User: The target is a YbjN domain-containing protein from Coatesbacteria bacterium, possibly just one domain of it.

Target sequence: MATPKDIEGYLDKSGYDFEKVDYGVWTINLPDLGKIAITHNEPLVVIRMKVADLPRKKGLEELYRKLLEMNSDEVVHGAFSIKGDSVILVDTLEDSKLDENELVASISSLEFAASRSIPVIKDYMGK

Starting antibody Fv: VH: EVQLVESGGGLVQPGGSLRLSCAASGFTFSSYTMHWVRQAPGKGLEWVASINPGSGSTSYADSVKGRFTISADTSKNTAYLQMNSLRAEDTAVYYCARGNGTKPLAFTYLAYWGQGTLVTVSS VL: DIQMTQSPSSLSASVGDRVTITCRASQSIYRALAWYQQKPGKAPKLLIYSAVLLQSGVPSRFSGSRSGTDFTLTISSLQPEDFATYYCQQSYDSKGILTFGQGTKVEIK

Folding the sequences together gives this model.
Amino acid sequence: MATPKDIEGYLDKSGYDFEKVDYGVWTINLPDLGKIAITHNEPLVVIRMKVADLPRKKGLEELYRKLLEMNSDEVVHGAFSIKGDSVILVDTLEDSKLDENELVASISSLEFAASRSIPVIKDYMGK
Amino acid sequence: EVQLVESGGGLVQPGGSLRLSCAASGFTFSSYTMHWVRQAPGKGLEWVASINPGSGSTSYADSVKGRFTISADTSKNTAYLQMNSLRAEDTAVYYCARGNGTKPLAFTYLAYWGQGTLVTVSS
Amino acid sequence: DIQMTQSPSSLSASVGDRVTITCRASQSIYRALAWYQQKPGKAPKLLIYSAVLLQSGVPSRFSGSRSGTDFTLTISSLQPEDFATYYCQQSYDSKGILTFGQGTKVEIK
Repeated sequence: MATPKDIEGYLDKSGYDFEKVDYGVWTINLPDLGKIAITHNEPLVVIRMKVADLPRKKGLEELYRKLLEMNSDEVVHGAFSIKGDSVILVDTLEDSKLDENELVASISSLEFAASRSIPVIKDYMGK
Repeated sequence: EVQLVESGGGLVQPGGSLRLSCAASGFTFSSYTMHWVRQAPGKGLEWVASINPGSGSTSYADSVKGRFTISADTSKNTAYLQMNSLRAEDTAVYYCARGNGTKPLAFTYLAYWGQGTLVTVSS
Repeated sequence: DIQMTQSPSSLSASVGDRVTITCRASQSIYRALAWYQQKPGKAPKLLIYSAVLLQSGVPSRFSGSRSGTDFTLTISSLQPEDFATYYCQQSYDSKGILTFGQGTKVEIK
């Protein structure tokens, strides 16, 4: 079972710029992309990133379809989701047998997906 | 265990054709992208082509586009590289390799490789 | 298209030395980089994926790091079996193109 101390140790080795916000809560600053939040809520570790705000209007169905296609073709760990008026990326891990590679791979996957989504979202929002 | 076995290499004249095979075992074939990577004698590695066997989606290096065709037969767990209009610069050891999943545009690393098959294009 | 510039093209080192090999990407590729080892007559072997993650079964003397578009493979204490050529490979390209560096040959003194 990975504890918050174990997770913090993995983050120390990861090379990511992170900050402890509270017991079992960390943020990672990704230059030019934004912040990832990591929460240890036993038995789960949730890794979450807000990618964009959505306007309150119709006509976003093609963007939603494209985000779902990106989940299929481009996102290794985690997925794009809609939460309220936001596009987010989320991955959820079990803390049992969680190791450094699994945690860092999840973070790297969200970073990759976020970076690929910027021109996609911008293109649809500019229409 | 994951195994990849290439076959079909040999000597061929310029302008000729050759078909390479990559027989795969030890994993669900349609769940992983398949790749061809070549290495000319004394040179570095050059990616050639990739396929998602489930969707049929493909990609090619500019150096082979229009001449080579990657394909897969999921009933035989085999990927193929059809090489047409062969040139001297196509002389290389051709490796097949398995990607890390089905996601053709995701970051890709190649943990499993075959032994390679030599293709020599010479008069 | 994404270019990978690998350096040095060759190096000589003694058993026990710390060896460092670098790759530079022509644009940001985030952590979409892998390192491979290839011995003569053999297929390449994956060492590092996602720039920093050690592949299963690879000795812990191998490590990867990233600083911007510069990537480093380090062998902390060179062993006789580490004589090989090393390649980096990007996979950030949105068209599914993979690109290898030109390779670094590691020779023992």

Where is the site?

Advisor: It is mostly helical. Phe112 offers a hydrophobic surface near Glu111, Ser115 and Arg116, with Asn71 to Val76, Asn101 and Tyr16 also contributing. Target residues carry no prefix, H: and L: mark the binder's heavy and light chains, and numbering is sequential along each chain. All structures and outcomes here are computed, not measured.

User: What happens with L:Y30R, L:R31N and L:Y49P?

Advisor: The modelled interface deteriorates sharply. Originally, L:Tyr30 rests against Leu33, Glu111 and Ser115, L:Arg31 hydrogen-bonds to Tyr16 and the Ser14 backbone, and framework L:Tyr49 grazes Asn101. The candidate cannot be placed reliably, so its contacts are unknown.

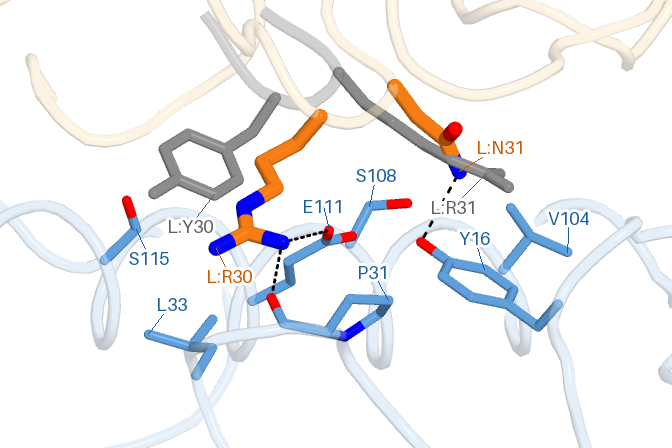
L:Y30R and L:R31N near Tyr16, Leu33 and Glu111, with old side chains gray, new ones orange and target residues blue. Each close-up shows one of several predicted models, with close polar atoms joined by dashes; the text counts only contacts that most of the models share.

User: And L:R31W with L:A32L?

Advisor: This pair is predicted to weaken binding greatly, and no dependable pose emerges. In CDR-L1, tryptophan may fail to replace arginine's hydrogen bonds, or leucine may crowd Phe112, which the small L:Ala32 contacts.

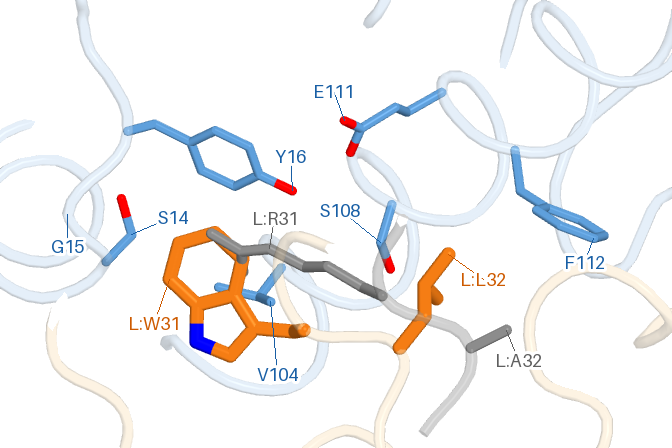
L:R31W and L:A32L beside Ser14, Tyr16 and Phe112.

User: How about H:L105G, L:Y49R and L:L54S?

Advisor: Predicted binding weakens severely, leaving the placement uncertain. In the incumbent, CDR-H3's H:Leu105 lies against Glu74 while its backbone hydrogen-bonds to Asp73 and Arg116. Glycine may loosen that loop, though both light-chain substitutions also alter residues beside Asn101.

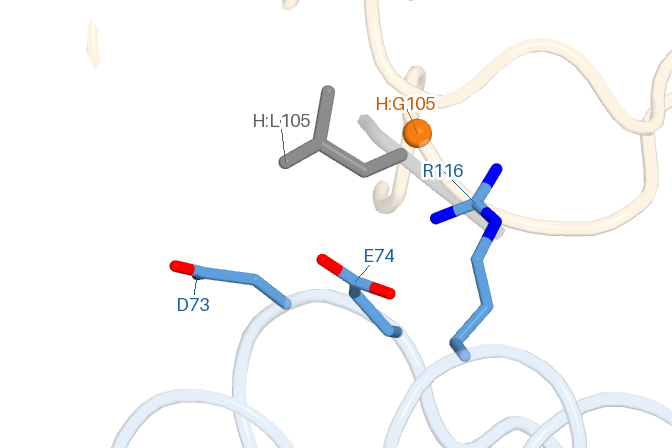
H:L105G with Asp73, Glu74 and Arg116.

User: What do H:F107L, L:L53S and L:S91H do?

Advisor: The modelled interface deteriorates greatly. H:Leu107 keeps the phenylalanine's contact with Phe112 but loses Val76. In CDR-L2, L:Leu53 covers Asn101, Val104 and Ala105, whereas serine only brushes Asn101 and Val104. L:His91 remains marginal, and a backbone hydrogen bond from H:Ala106 to Asp73 disappears, although H:Lys103 gains one to Ser72. Reduced hydrophobic packing is a plausible cause.

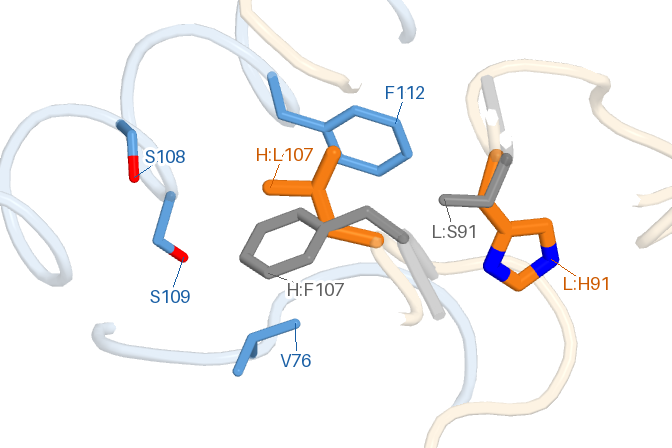
H:F107L and L:S91H near Val76 and Phe112.

User: What about H:F107Y, L:R31I and L:Y92W?

Advisor: They are predicted to weaken binding drastically, with no trustworthy pose. Isoleucine lacks arginine's hydrogen-bond donors, tryptophan removes the CDR-L3 hydroxyl that bonds to Ser115, and H:Tyr107 adds a polar group where phenylalanine meets Val76 and Phe112. Any could contribute.

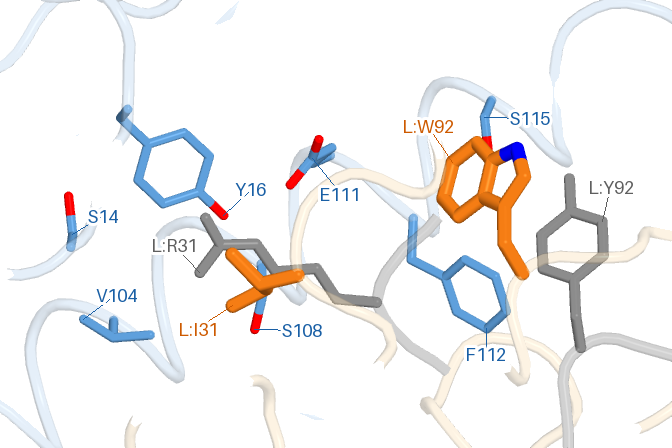
L:R31I and L:Y92W with Tyr16, Phe112 and Ser115.

User: And H:A106G with L:R31F?

Advisor: The modelled interface deteriorates steeply, and the pose is unresolved. Glycine removes the methyl group from a residue lying against Glu74, while phenylalanine cannot reproduce L:Arg31's hydrogen bonds.

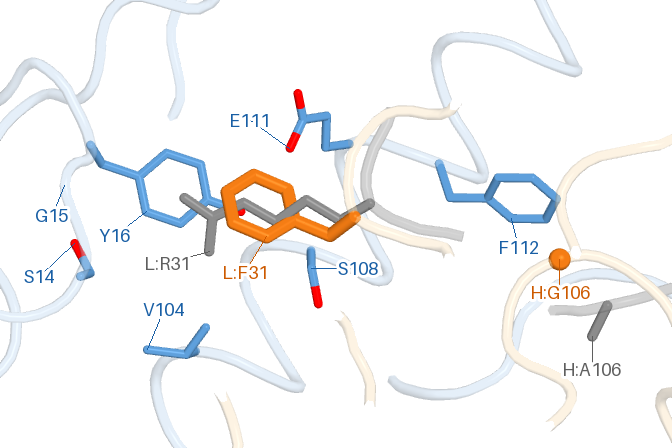
L:R31F and H:A106G, with Ser14, Tyr16 and Phe112 drawn.

User: How do L:L53I, L:Y92R and L:D93E fare?

Advisor: Binding is expected to weaken greatly, and the new contacts cannot be established. Arginine replaces a ring resting on Phe112 and might repel Arg116, which hydrogen-bonds to the incumbent's L:Tyr92 and L:Asp93 backbones. Isoleucine may also fit differently against Val104.

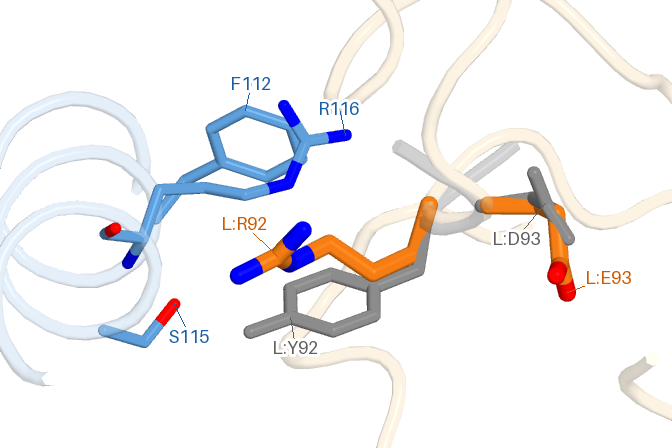
L:Y92R and L:D93E overlaid on the incumbent's pose, beside Phe112, Ser115 and Arg116.

User: What follows from H:N100D, H:L105R and L:R31L?

Advisor: The modelled interface deteriorates heavily, without a settled pose. H:Asn100 has no persistent target contact, so losing L:Arg31's hydrogen bonds or putting positive charge near Arg116 seems a likelier explanation. The starting design is still the incumbent.

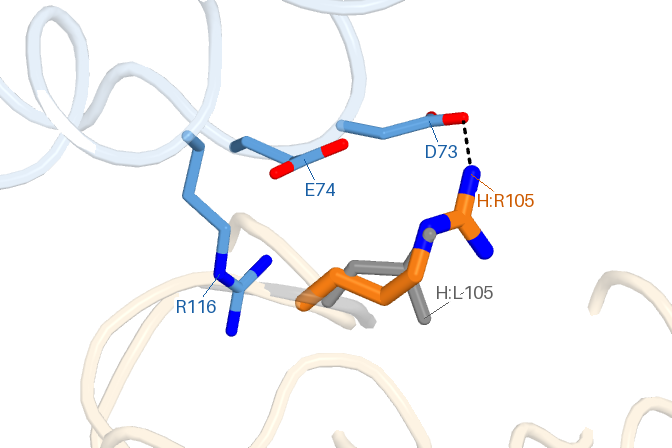
H:L105R near Asp73, Glu74 and Arg116.

User: What about H:L105N and L:S50N?

Advisor: The modelled interface improves, making this candidate the incumbent. H:Asn105 retains leucine's contacts. L:Asn50 lightly touches Ala105 and Ser108, where serine has no lasting contact, and neighbouring L:Tyr49 gains a hydrogen bond to Asn101. That bond may help, but neither substitution is tested alone.

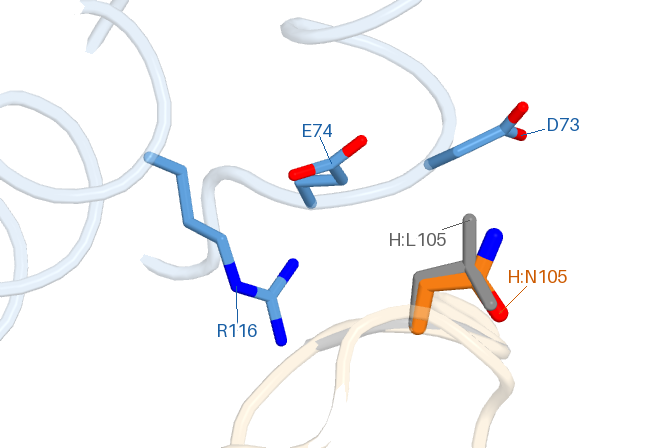
H:L105N beside Asp73, Glu74 and Arg116.

User: And H:P104I, L:Y30V and L:G96A?

Advisor: Together they are predicted to strengthen binding, and all carry forward. H:Ile104 gives up proline's Asp73 contact, L:Val30 trades Leu33 and Ser115 for Phe112, and L:Ala96 makes no regular contact. Elsewhere, H:Asn105 exchanges its backbone bond with Asp73 for a side-chain hydrogen bond to Arg116, H:Phe107 reaches Ser108, and L:Tyr92 leans on Arg116. The benefit may come from the loops resettling.

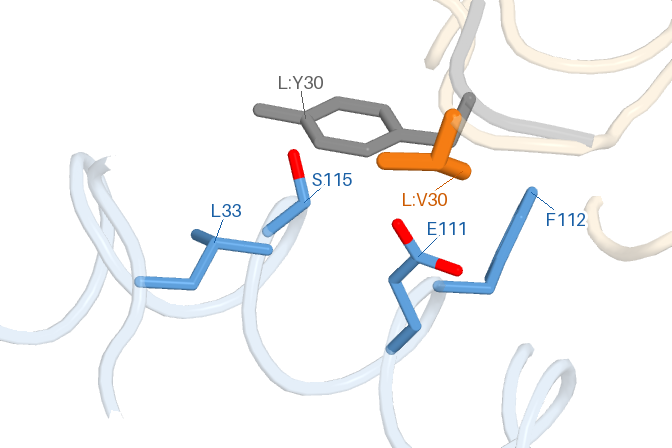
L:Y30V with Leu33, Glu111, Phe112 and Ser115.

User: What do H:N105F, H:F107K and L:S94E do?

Advisor: Predicted binding weakens. H:Phe105 shifts from Glu74 to Asp73 and loses the side-chain bond to Arg116, which L:Glu94 only skims where serine sits snugly. H:Lys107 hydrogen-bonds to Ser108 but leaves Val76, and its charge may be costly beside Phe112.

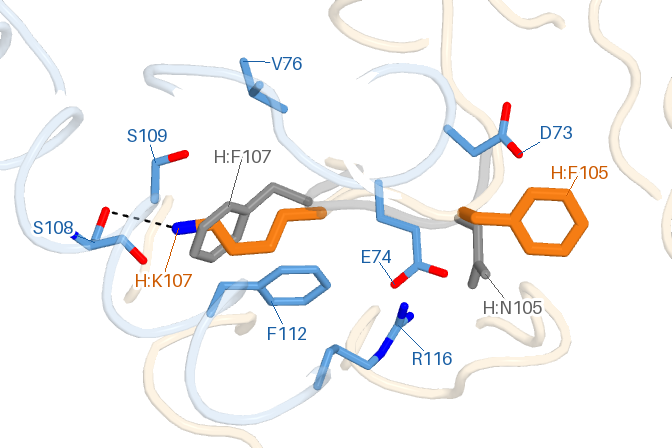
H:N105F and H:F107K among Asp73, Val76, Ser108, Phe112 and Arg116.

User: How about H:T33S, H:F107M and L:V30Y?

Advisor: With these, the modelled interface improves, and the candidate becomes the incumbent. Flexible, hydrophobic H:Met107 preserves contact with Val76, Ser108 and Phe112. The restored L:Tyr30 regains Leu33 and Ser115, and L:Arg31 reaches Ser108, while H:Ser33 in CDR-H1 stays uninvolved. Packing lapses between H:Asn105 and Glu74 and between L:Tyr92 and Arg116, so the contacts only partly explain the gain.

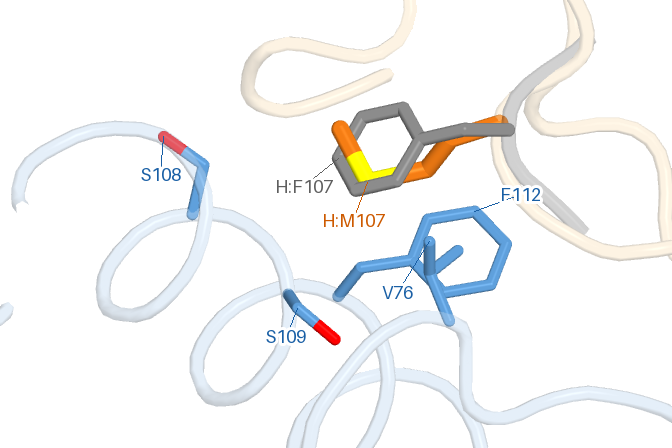
H:F107M beside Val76, Ser108 and Phe112.

User: What happens with H:M107F, L:Y49K and L:S91Y?

Advisor: Binding is predicted to weaken sharply, with no credible pose. Earlier incumbents accommodate H:Phe107, so suspicion falls on losing L:Tyr49's bond to Asn101 or fitting a bulky ring where L:Ser91 grazes Phe112 and Arg116.

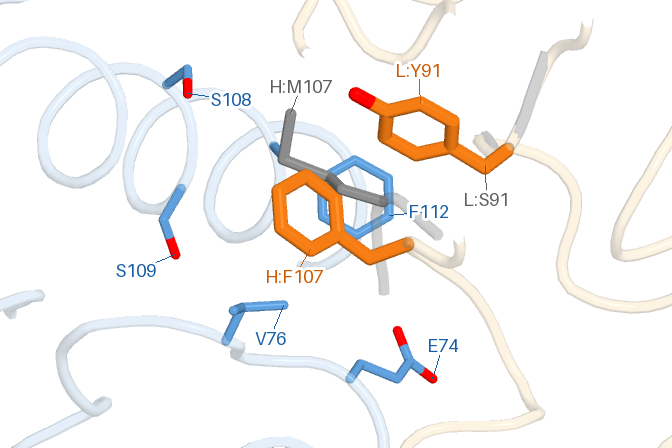
H:M107F and L:S91Y near Glu74, Val76 and Phe112.

User: And L:V52I, L:L54Y and L:Y92F?

Advisor: The modelled interface deteriorates. L:Ile52 meets Ser14 more fully than valine, and L:Tyr54 keeps the backbone bond to Asn101. L:Phe92 preserves the ring's packing but loses the hydrogen bond to Ser115, while L:Arg31 leaves Ser108. Those losses may outweigh the added contact.

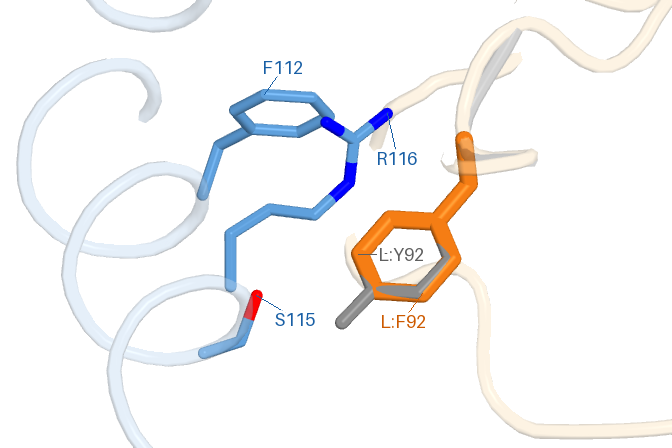
L:Y92F with Phe112, Ser115 and Arg116.

User: Which design comes out best?

Advisor: The incumbent carrying H:T33S, H:P104I, H:L105N, H:F107M, L:S50N and L:G96A, which together are predicted to strengthen binding greatly over the start.

Its sequence: VH: EVQLVESGGGLVQPGGSLRLSCAASGFTFSSYSMHWVRQAPGKGLEWVASINPGSGSTSYADSVKGRFTISADTSKNTAYLQMNSLRAEDTAVYYCARGNGTKINAMTYLAYWGQGTLVTVSS VL: DIQMTQSPSSLSASVGDRVTITCRASQSIYRALAWYQQKPGKAPKLLIYNAVLLQSGVPSRFSGSRSGTDFTLTISSLQPEDFATYYCQQSYDSKAILTFGQGTKVEIK

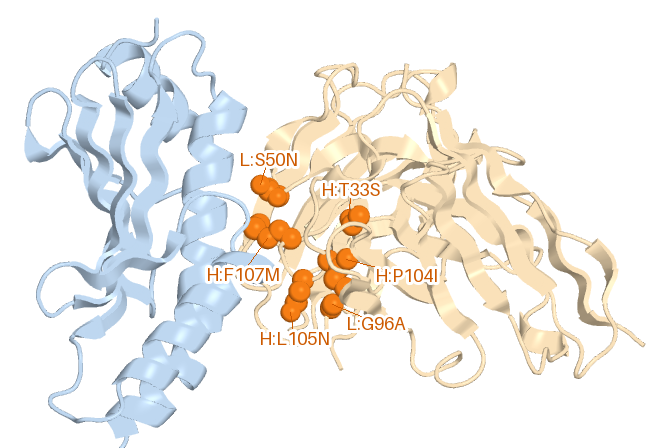
The whole final complex, with the target pale blue, the binder pale orange and side chains differing from the start as orange spheres.

User: What does this target want from a binder?

Advisor: The predictions favor hydrophobic packing around Phe112, bordered by polar contacts. That means methionine or phenylalanine at H:107, a small L:Ala32, and L:Tyr92, whose hydroxyl also reaches Ser115. L:Tyr30 and L:Leu53 extend the packing to Leu33 and Val104.

Around that core, they favor L:Arg31 for Ser14 and Tyr16, H:Lys103 for the Asn71 and Val75 backbones, a neutral polar H:Asn105 for Arg116, L:Tyr49 for Asn101, and framework L:Arg66 for a salt bridge with Glu111.

Because the substitutions come in groups, individual preferences remain inferences. The predictions argue against replacing L:Arg31, L:Tyr49 or L:Tyr92, enlarging L:Ala32 or L:Ser91, putting glycine at H:105 or H:106, and adding positive charge beside Phe112 or Arg116.